Nanobody variants against lumazine synthase from Ahniella

The binder covers a patch of 6,7-dimethyl-8-ribityllumazine synthase from Ahniella that takes in the face of a helix, a short helical turn, the neighbouring strands and a loop. The patch mixes hydrophobic side chains with polar and charged ones. The binder is a 117-residue nanobody (VHH). All structures and binding changes described here are computed from predicted interfaces, and none is measured.

Target sequence: MTQLDPDLDTESLQVAIIASRFNAGVVDRLIQGAVKTLIDQGLAPQGIALMRVPGAWELPLLAKRLADSGAFDGIIALGCVVRGETAHFDVIVNESGRGLMQVSLESGVPISNGVLACESEAQAIARAGGELGNKGEEAATALLELIGVVEAVETTFDMLELNDGPNSGLDIDEVMDAMEDMRQALEAQERKKKAR

Starting nanobody: QVQLQESGGGLVQPGGSLRLSCAASGSNISDSSLGWYRQAPGKQREPVAISFDEDVTYYAEPVKGRFTISRDNAQNKVYLQMNSLKPEDTAVYYCWLNDFLTLLNSWGQGTQVTVSS

Folding the sequences together gives this model.
């Protein structure tokens, strides 16, 4: 998979990777997977910003500041939380995930969640370039797909607003044409993904 | 304002080695992504090696295993060790730094590397 949409200019995208420092051996592998995926999909390396926070708990606040800045087309959150004896694990995993989702919904900035929540370090390593793949690669792929789909949907809505301006009535033929254009754009995006 | 100054370029035979150096001022490299791009005649500038932070690096496929990027935070410098050089490595090499908070790219003036057969 090398391009999501022939009209999507991945070379101009600005993507932030925010990553916890805790469990660095695992998280660094997630970061490398995410970076490789973004570059393979056409992002310029200078369009990728990498920032570290102590742990997964700190990811939502950083994500909010980056999303509110208007500087990024998307955010990839990476981390690794390994269960201990107490409920601390559940608090960190649940609140970091909820916070990241809340930031994305409130800001409209796509955020993918690549925070591993595992029962052991072995499980985490398996998902950070091991037998079960690389969650960082998956998170980067998911982010780019979401950016592309949201852009296609927003383009269609912008066309509908232009046709439904203050002095125009709703024209069913124009609406159907706009919906057909959207369908064609999404099919073109899917064909590009399959041909790569 | 960030200023970048490259050095270490020159003429080298195929198979030889060079070490490029880039001195940064006006920014602390420990808080930045930085690295090296190159531009051959008639081609577009392309990434060669990028240090996103001290632990995460990217190398373009043609240079993997031959080139190594490294940092010296105390001297505020970044280096590119180039081994097993080939004629196709001939280009002007540019130091690059990205201030993550502003997304502003800073570029050096470039240093010529020529690998002649």
């Amino acid at each position: 998979m090398t391009q999501l949409d022939p009209d999507l200019d991945t070379e101009s995208l600005q993507v932030a990777i925010i990553a916890s420092r805790f469990n660095a051996g695992v998280v660094d592998r997630l970061i490398q997977g995410a970076v490789k995926t973004l570059i393979d999909q056409g992002l310029a390396p200078q369009g990728i910003a990498l920032m570290r926070v102590p742990g997964a708990w700190e990811l939502p606040l950083l994500a909010k500041r980056l999303a509110d800045s208007g500087a990024f087309d998307g955010i990839i959150a990476l981390g690794c939380v390994v269960r201990g004896e107490t409920a601390h694990f559940d608090v960190i995993v649940n609140e970091s995930g909820r916070g990241l989702m809340q930031v994305s919904l409130e800001s409209g900035v796509p955020i993918s969640n690549g925070v591993l929540a595992c029962e052991s370090e072995a499980q985490a390593i398996a998902r950070a370039g091991g037998e079960l793949g690389n969650k960082g690669e998956e998170a980067a792929t998911a982010l780019l797909e979401l950016i592309g789909v949201v852009e296609a949907v927003e383009t269609t809505f912008d066309m509908l607003e232009l046709n439904d301006g203050p002095n125009s009535g709703l024209d069913i033929d124009e609406v159907m044409d706009a919906m057909e254009d959207m369908r064609q754009a999404l099919e073109a995006q899917e064909r590009k993904k399959k041909a790569r | 304002q960030v200023q970048l100054q490259e050095s270490g370029g020159g003429l080298v035979q195929p198979g030889g080695s060079l070490r490029l150096s880039c001195a940064a001022s006006g920014s602390n490299i420990s808080d930045s992504s930085l690295g090296w791009y190159r531009q051959a005649p008639g081609k577009q500038r392309e990434p060669v090696a990028i240090s996103f932070d001290e632990d995460v690096t990217y190398y373009a496929e043609p240079v993997k295993g031959r080139f190594t990027i490294s940092r010296d935070n105390a001297q505020n410098k970044v280096y590119l060790q180039m081994n097993s050089l080939k004629p196709e490595d001939t280009a002007v090499y540019y130091c690059w730094l990205n201030d993550f908070l502003t997304l502003l790219n800073s570029w050096g003036q470039g240093t010529q590397v020529t690998v002649s057969s």

Residues are numbered sequentially along each chain, without an antibody numbering scheme. Changes are always in the binder, and each mutant is built on and compared with the best design so far.

Mutant 1. D53E+L103P. In CDR2, Asp53 lies against the target's Leu50 and forms a salt bridge with its Arg52, while Leu103 in CDR3 rests on target Phe72. The predicted effect on the binder's hold is a loosening, so neither change is kept. Glu53 preserves both contacts but comes near the like charge of target Asp28, and Pro103 only grazes Ala71. Proline may constrain the CDR3 backbone unfavourably, though this mutant cannot separate the two changes.

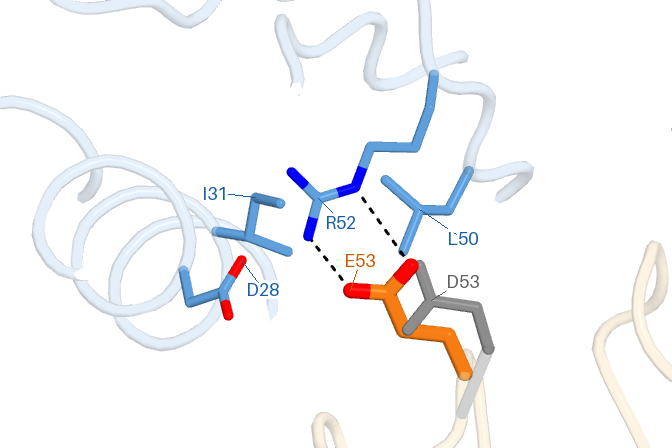
D53E beside target Asp28, Leu50 and Arg52, with the old side chain in gray, the new one in orange and target residues in blue. Only one of the repeated predictions is pictured each time, with dashes for its possible hydrogen bonds; the discussion ignores those that don't recur across predictions.

Mutant 2. D55I+Y58Q+F100Y. In CDR2, Asp55 sits near the negative charge of target Asp28, and Tyr58 touches Ile39. Phe100 in CDR3 touches target Met51. With these changes in the sequence, predicted affinity is about the same, and the starting design stays. Ile55 meets Asp28 without the repulsion, while Gln58 and Tyr100 keep their predecessors' partners. Each change may matter little, or gains and losses may cancel.

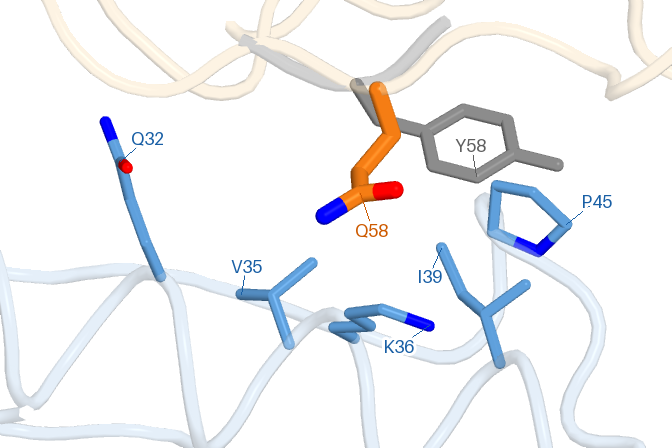
Y58Q with target Val35, Lys36, Ile39 and Pro45.

Mutant 3. F52T+Y58D. Phe52 in CDR2 sits among the target's Val35, Pro45, Ile48 and Leu50, and Tyr58 covers Ile39. The computed read is probably a large loss in affinity, and the pair is dropped. The mutant cannot be placed reliably on the target. Exchanging two aromatic rings for a small polar group and a charge likely leaves this hydrophobic surface poorly covered.

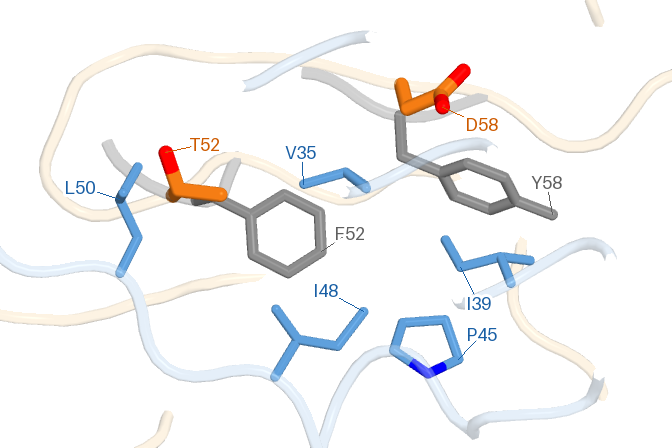
F52T+Y58D laid onto the earlier design's pose, with target Val35, Ile39, Pro45, Ile48 and Leu50.

Mutant 4. N98T. Asn98 in CDR3 only brushes target Gln46. There is reason to expect binding that is neither stronger nor weaker, so Asn98 stays. Thr98 makes no consistent contact with the target, which suggests that the original touch contributes little.

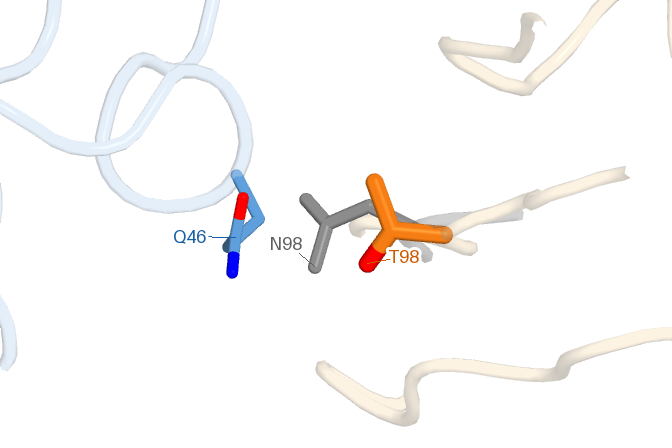
N98T near target Gln46.

Mutant 5. V56I. Val56 in CDR2 lies against target Ile31 and Leu50. The modelled hold on the target is tighter, and this mutant becomes the best design so far. Ile56 keeps both partners and also reaches Asp28 and Gln32 on the helix. Its extra carbon probably fills spare room while retaining the branched, nonpolar character that suits Ile31.

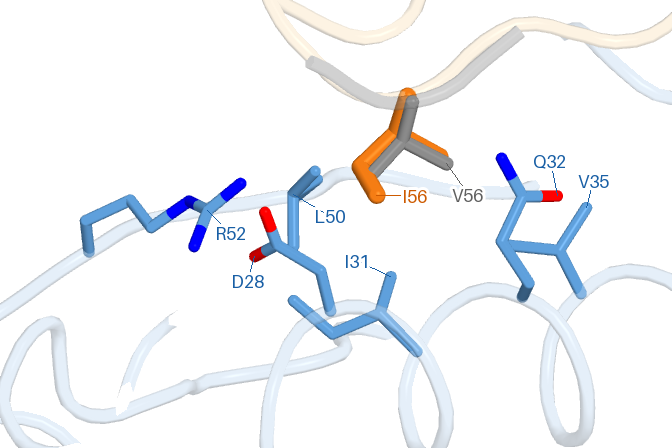
V56I with target Asp28, Ile31, Gln32 and Leu50.

Mutant 6. L103F. In the design carrying Ile56, Leu103 only skims Ala71 in the target's loop. Once L103F is in the sequence, affinity is predicted to be essentially unchanged, and leucine stays. The ring reaches target Met51 and Phe72, but these added contacts bring no evident benefit.

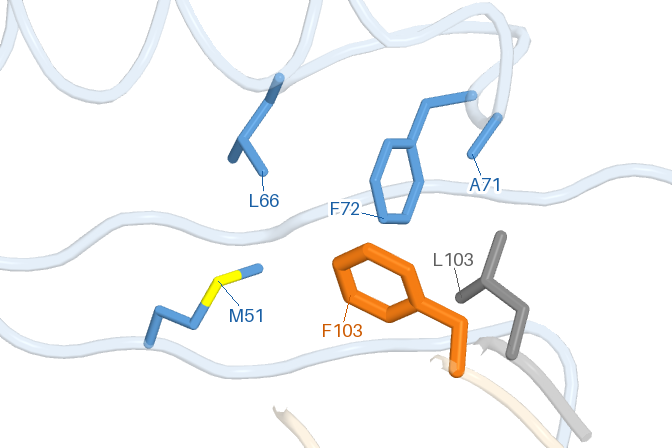
L103F with target Met51, Ala71 and Phe72.

Mutant 7. L103K. The same leucine, with its light touch on target Ala71, becomes a long, positively charged residue. The prediction is probably no real difference, and the change is not kept. Lys103 lies along target Gln14 and hydrogen bonds to it. The position may be exposed enough that such a bond gains little over contact with water.

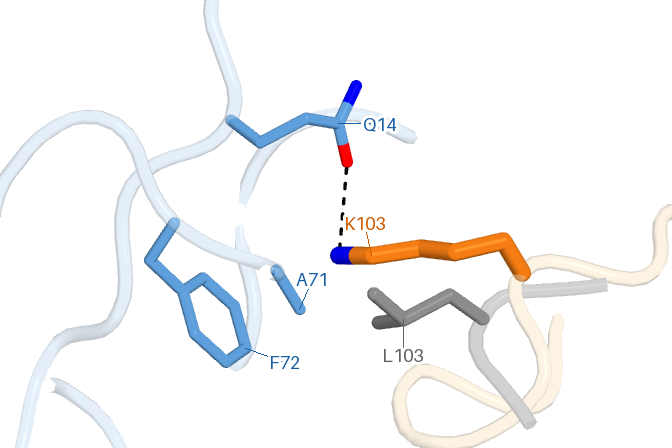
L103K with target Gln14, Ala71 and Phe72.

Mutant 8. N98L. Asn98 still makes only marginal contact with target Gln46. Binding is expected to be neither stronger nor weaker, so the best design so far stands. Leu98 touches Ala49 on the target's strand, apparently too small a hydrophobic contact to matter.

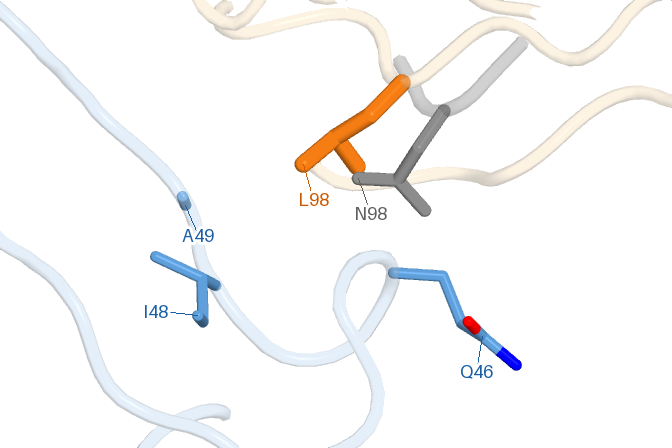
N98L with target Gln46, Ile48 and Ala49.

Mutant 9. I50E+F52V+Y58F. All three positions are in CDR2: Ile50 touches target Pro45, Phe52 sits among Val35, Pro45, Ile48 and Leu50, and Tyr58 meets Ile39. The predicted hold is much looser, and the changes are discarded. No dependable binding arrangement emerges. A charge beside Pro45 and a smaller side chain at 52 could each spoil the hydrophobic fit, and the effect of removing the Tyr58 hydroxyl cannot be told apart from theirs.

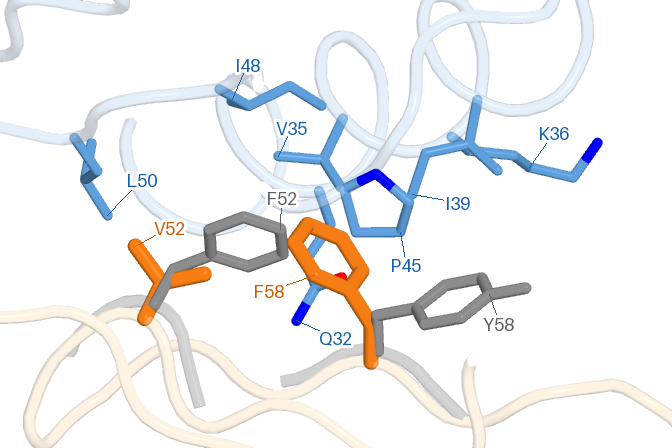
F52V+Y58F laid onto the earlier design's pose, with target Val35, Ile39, Pro45, Ile48 and Leu50.

Mutant 10. D53N+I56K. Asp53 touches target Leu50 and pairs with Arg52, while Ile56 contacts Asp28, Ile31, Gln32 and Leu50. With both changes, computed affinity is far lower, and neither is kept. The mutant's position on the target is uncertain. Asparagine cannot form the salt bridge, and lysine brings a positive charge to a largely nonpolar spot near Arg52, so either could be responsible.

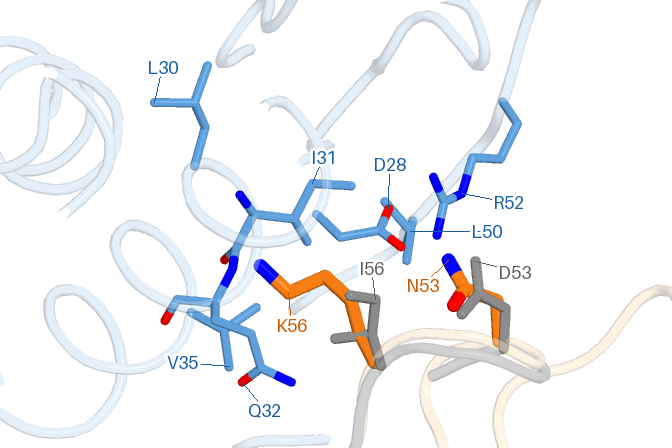
D53N+I56K laid onto the earlier design's pose, with target Asp28, Ile31, Leu50 and Arg52.

Mutant 11. N98T+L103I. In CDR3, Asn98 and Leu103 lightly touch target Gln46 and Ala71, respectively. The modelled result is probably no real difference in affinity, so V56I remains the only change carried forward. Thr98 again has no lasting partner, and Ile103 grazes Ala71 as leucine does, leaving the interface much as it was.

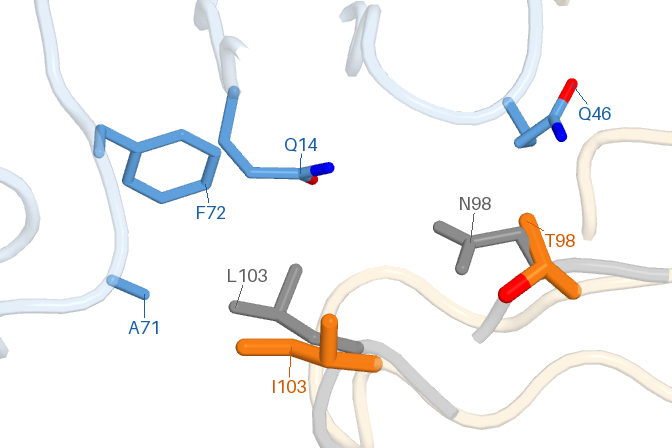
N98T+L103I with target Gln46, Ala71 and Phe72.

Mutant 12. D55S+N98H+F100Y. Asp55 is close to the like charge of target Asp28, Asn98 brushes Gln46, and Phe100 now lies over Ala49 and Met51. There is reason to expect stronger binding, and all three changes enter the best design so far.

Ser55 removes the repulsion and lightly touches target Asp28, Gln32 and Arg52. His98 rests against Gln46 and hydrogen bonds to its backbone, while Tyr100 covers Ala49 and Leu50. Elsewhere, the backbone of binder Thr57 gains a hydrogen bond to Gln32 and Trp96 reaches Pro45, while Phe52 leaves Pro45 and Ile56 leaves Gln32. His98 is a plausible contributor, since mutant 2 also removes the charge at 55 and adds Tyr100 without a predicted gain, but no mutant tests it alone.

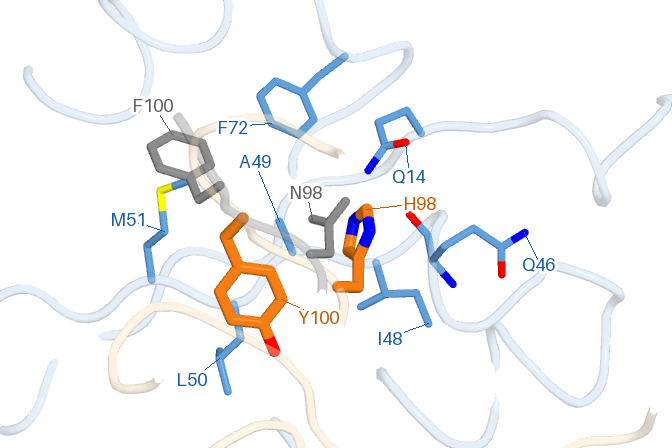
N98H+F100Y with target Gln46, Ala49, Leu50 and Met51.

Mutant 13. I50V+F52V+S55Y. Ile50 touches target Pro45, Phe52 contacts Val35 and Ile48, and Ser55 skims Asp28, Gln32 and Arg52. The computed hold is much looser, and mutant 12 stays in place. Val50 retains Pro45, Val52 touches Val35 and Leu50 but misses Ile48, and Tyr55 only grazes Asp28 and Arg52. Binder Ile56 loses Leu50, and new contacts from Tyr37 and Tyr58 do not compensate. Every mutant that shrinks Phe52 fares far worse in the predictions, which points to a need for its bulk, although each carries other changes too.

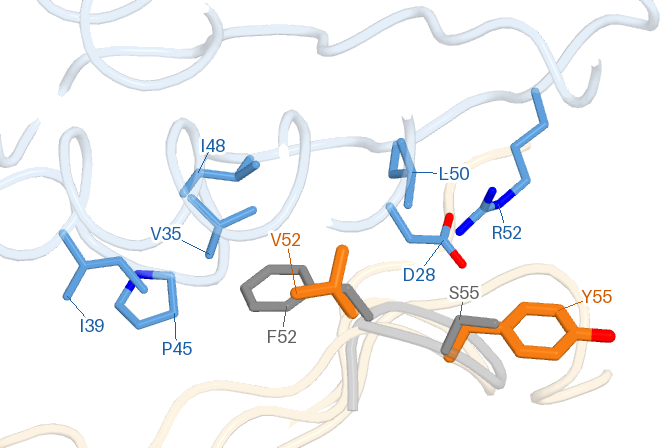
F52V+S55Y with target Asp28, Val35, Ile48, Leu50 and Arg52.

Mutant 14. L103F. In the current design, Leu103 rests on target Phe72. With phenylalanine here, predicted affinity is lower, so leucine is retained. Phe103 also touches Phe72, and Tyr100 gains a hydrogen bond to the backbone of target Leu50, but His98 loses both its hydrogen bond and its packing with Gln46. The larger ring may shift CDR3. That would explain why the same change is neutral in mutant 6, which has no His98 contact to lose.

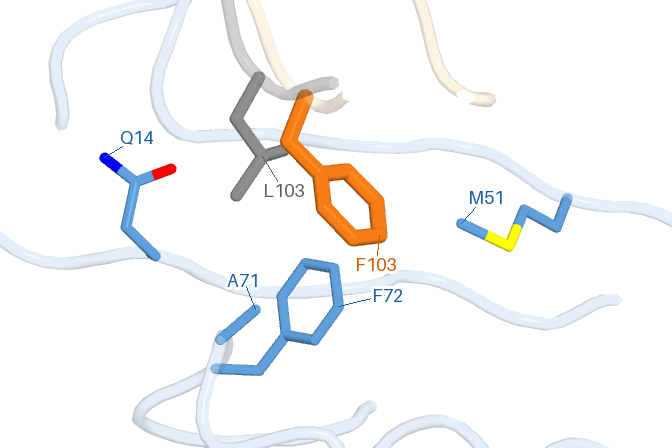
L103F with target Gln14, Met51, Ala71 and Phe72.

Mutant 15. Y100F+L103F. Tyr100 covers target Ala49 and Leu50, and Leu103 meets Phe72. The prediction is probably a large loss in affinity, and both changes are dropped. Phe100 keeps only Ala49, Phe103 touches Ala71 and Phe72, and His98 again comes away from Gln46, although Phe52 regains Pro45. The loss exceeds that from L103F alone, suggesting that the Tyr100 hydroxyl helps in this setting, perhaps through the bond to the Leu50 backbone seen in mutant 14.

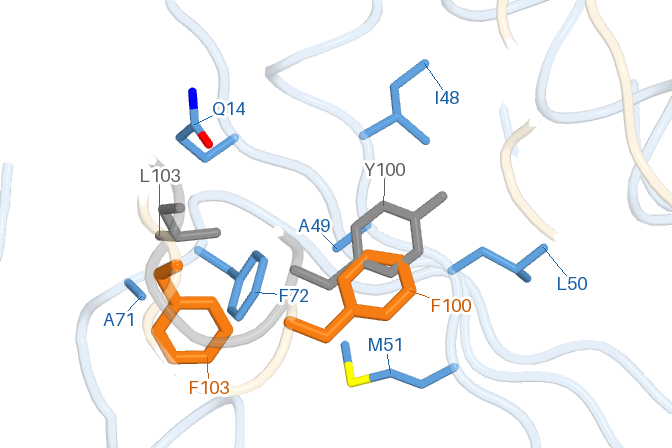
Y100F+L103F with target Ala49, Leu50, Ala71 and Phe72.

Mutant 16. D99N. Asp99 in CDR3 has no regular contact with the target. Binding is expected to be neither stronger nor weaker, and Asp99 stays. Asn99 finds no partner either, so the charge here seems unimportant to the interface.

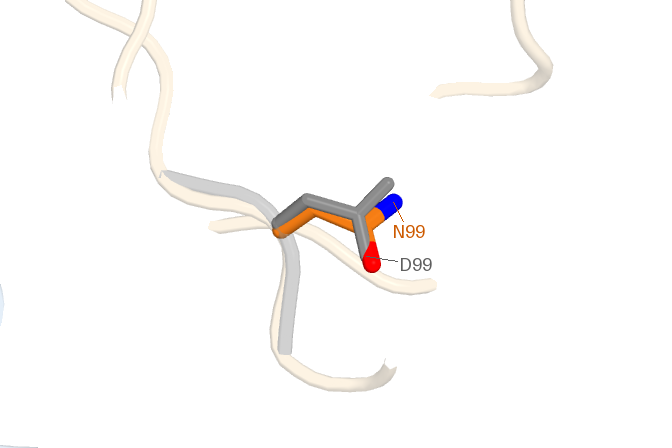
D99N, with no target residue close enough to be drawn.

Mutant 17. D53E+L103F. Asp53 touches target Leu50 and forms the salt bridge with Arg52, and Leu103 lies against Phe72. The modelled hold is neither tighter nor looser, so the pair is not adopted. Glu53 keeps both contacts and also lies along Arg52, despite approaching Asp28. Phe103 meets Ala71 and Phe72, and framework Pro47 loses target Pro45. Since L103F alone is unfavourable in this design, the longer acid appears to offset its cost.

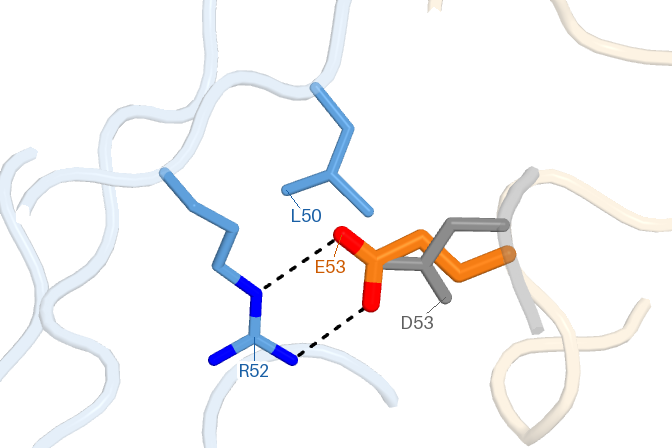
D53E with target Leu50 and Arg52.

Mutant 18. D53E+N105S. Asp53 has the same partners, target Leu50 and Arg52, while Asn105 in CDR3 just brushes Gln46. Once both changes are in the sequence, predicted affinity is higher, and both are carried forward. Glu53 retains Leu50 and the salt bridge while coming near Asp28, Ser105 still only brushes Gln46, and Ile56 loses Leu50. These contacts do not explain the gain. A benefit from Glu53 would agree with mutant 17, but the share due to Ser105 is unknown.

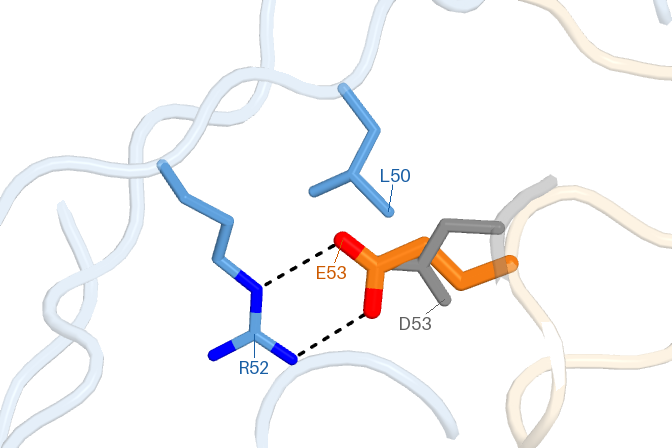
D53E beside target Leu50 and Arg52.

Mutant 18 is the best design overall, differing from the start by D53E+D55S+V56I+N98H+F100Y+N105S. It is predicted to bind much more strongly than the starting nanobody, and its interface is modelled with confidence.

Final nanobody: QVQLQESGGGLVQPGGSLRLSCAASGSNISDSSLGWYRQAPGKQREPVAISFEESITYYAEPVKGRFTISRDNAQNKVYLQMNSLKPEDTAVYYCWLHDYLTLLSSWGQGTQVTVSS

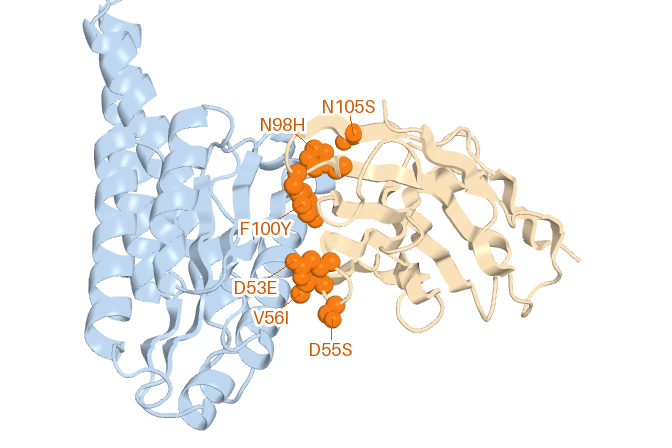
The whole final complex, with the target in pale blue, the binder in pale orange and the side chains that differ from the start as orange spheres.

Against this target, the predictions favour a hydrophobic CDR2 core. Phe52 supplies a large ring against target Val35, Ile39 and Ile48, Tyr58 also covers Ile39, and Ile50 and framework Pro47 meet Pro45. At 56, isoleucine is preferred to valine against Ile31 and Asp28, the only predicted gain traced to a change made alone. Around this core, the favoured design has an acid at 53 to pair with target Arg52, a small neutral residue at 55 near Asp28, and a hydrogen bond from the Thr57 backbone to Gln32.

In CDR3, the predictions favour Trp96 against target Pro45 and Gln46, His98 bonded to the Gln46 backbone, Tyr100 over Ala49 and Leu50, and Leu103 beside Phe72. Position 99 accepts either aspartate or asparagine. The combinations predicted to do worst shrink Phe52, put charges at 50, 56 or 58, remove the acid at 53, or pair Phe100 with Phe103 in the His98 design, although those effects are not individually separated. Proline at 103 is also suspect, and extra bulk there is best avoided when it costs His98 its contact with Gln46.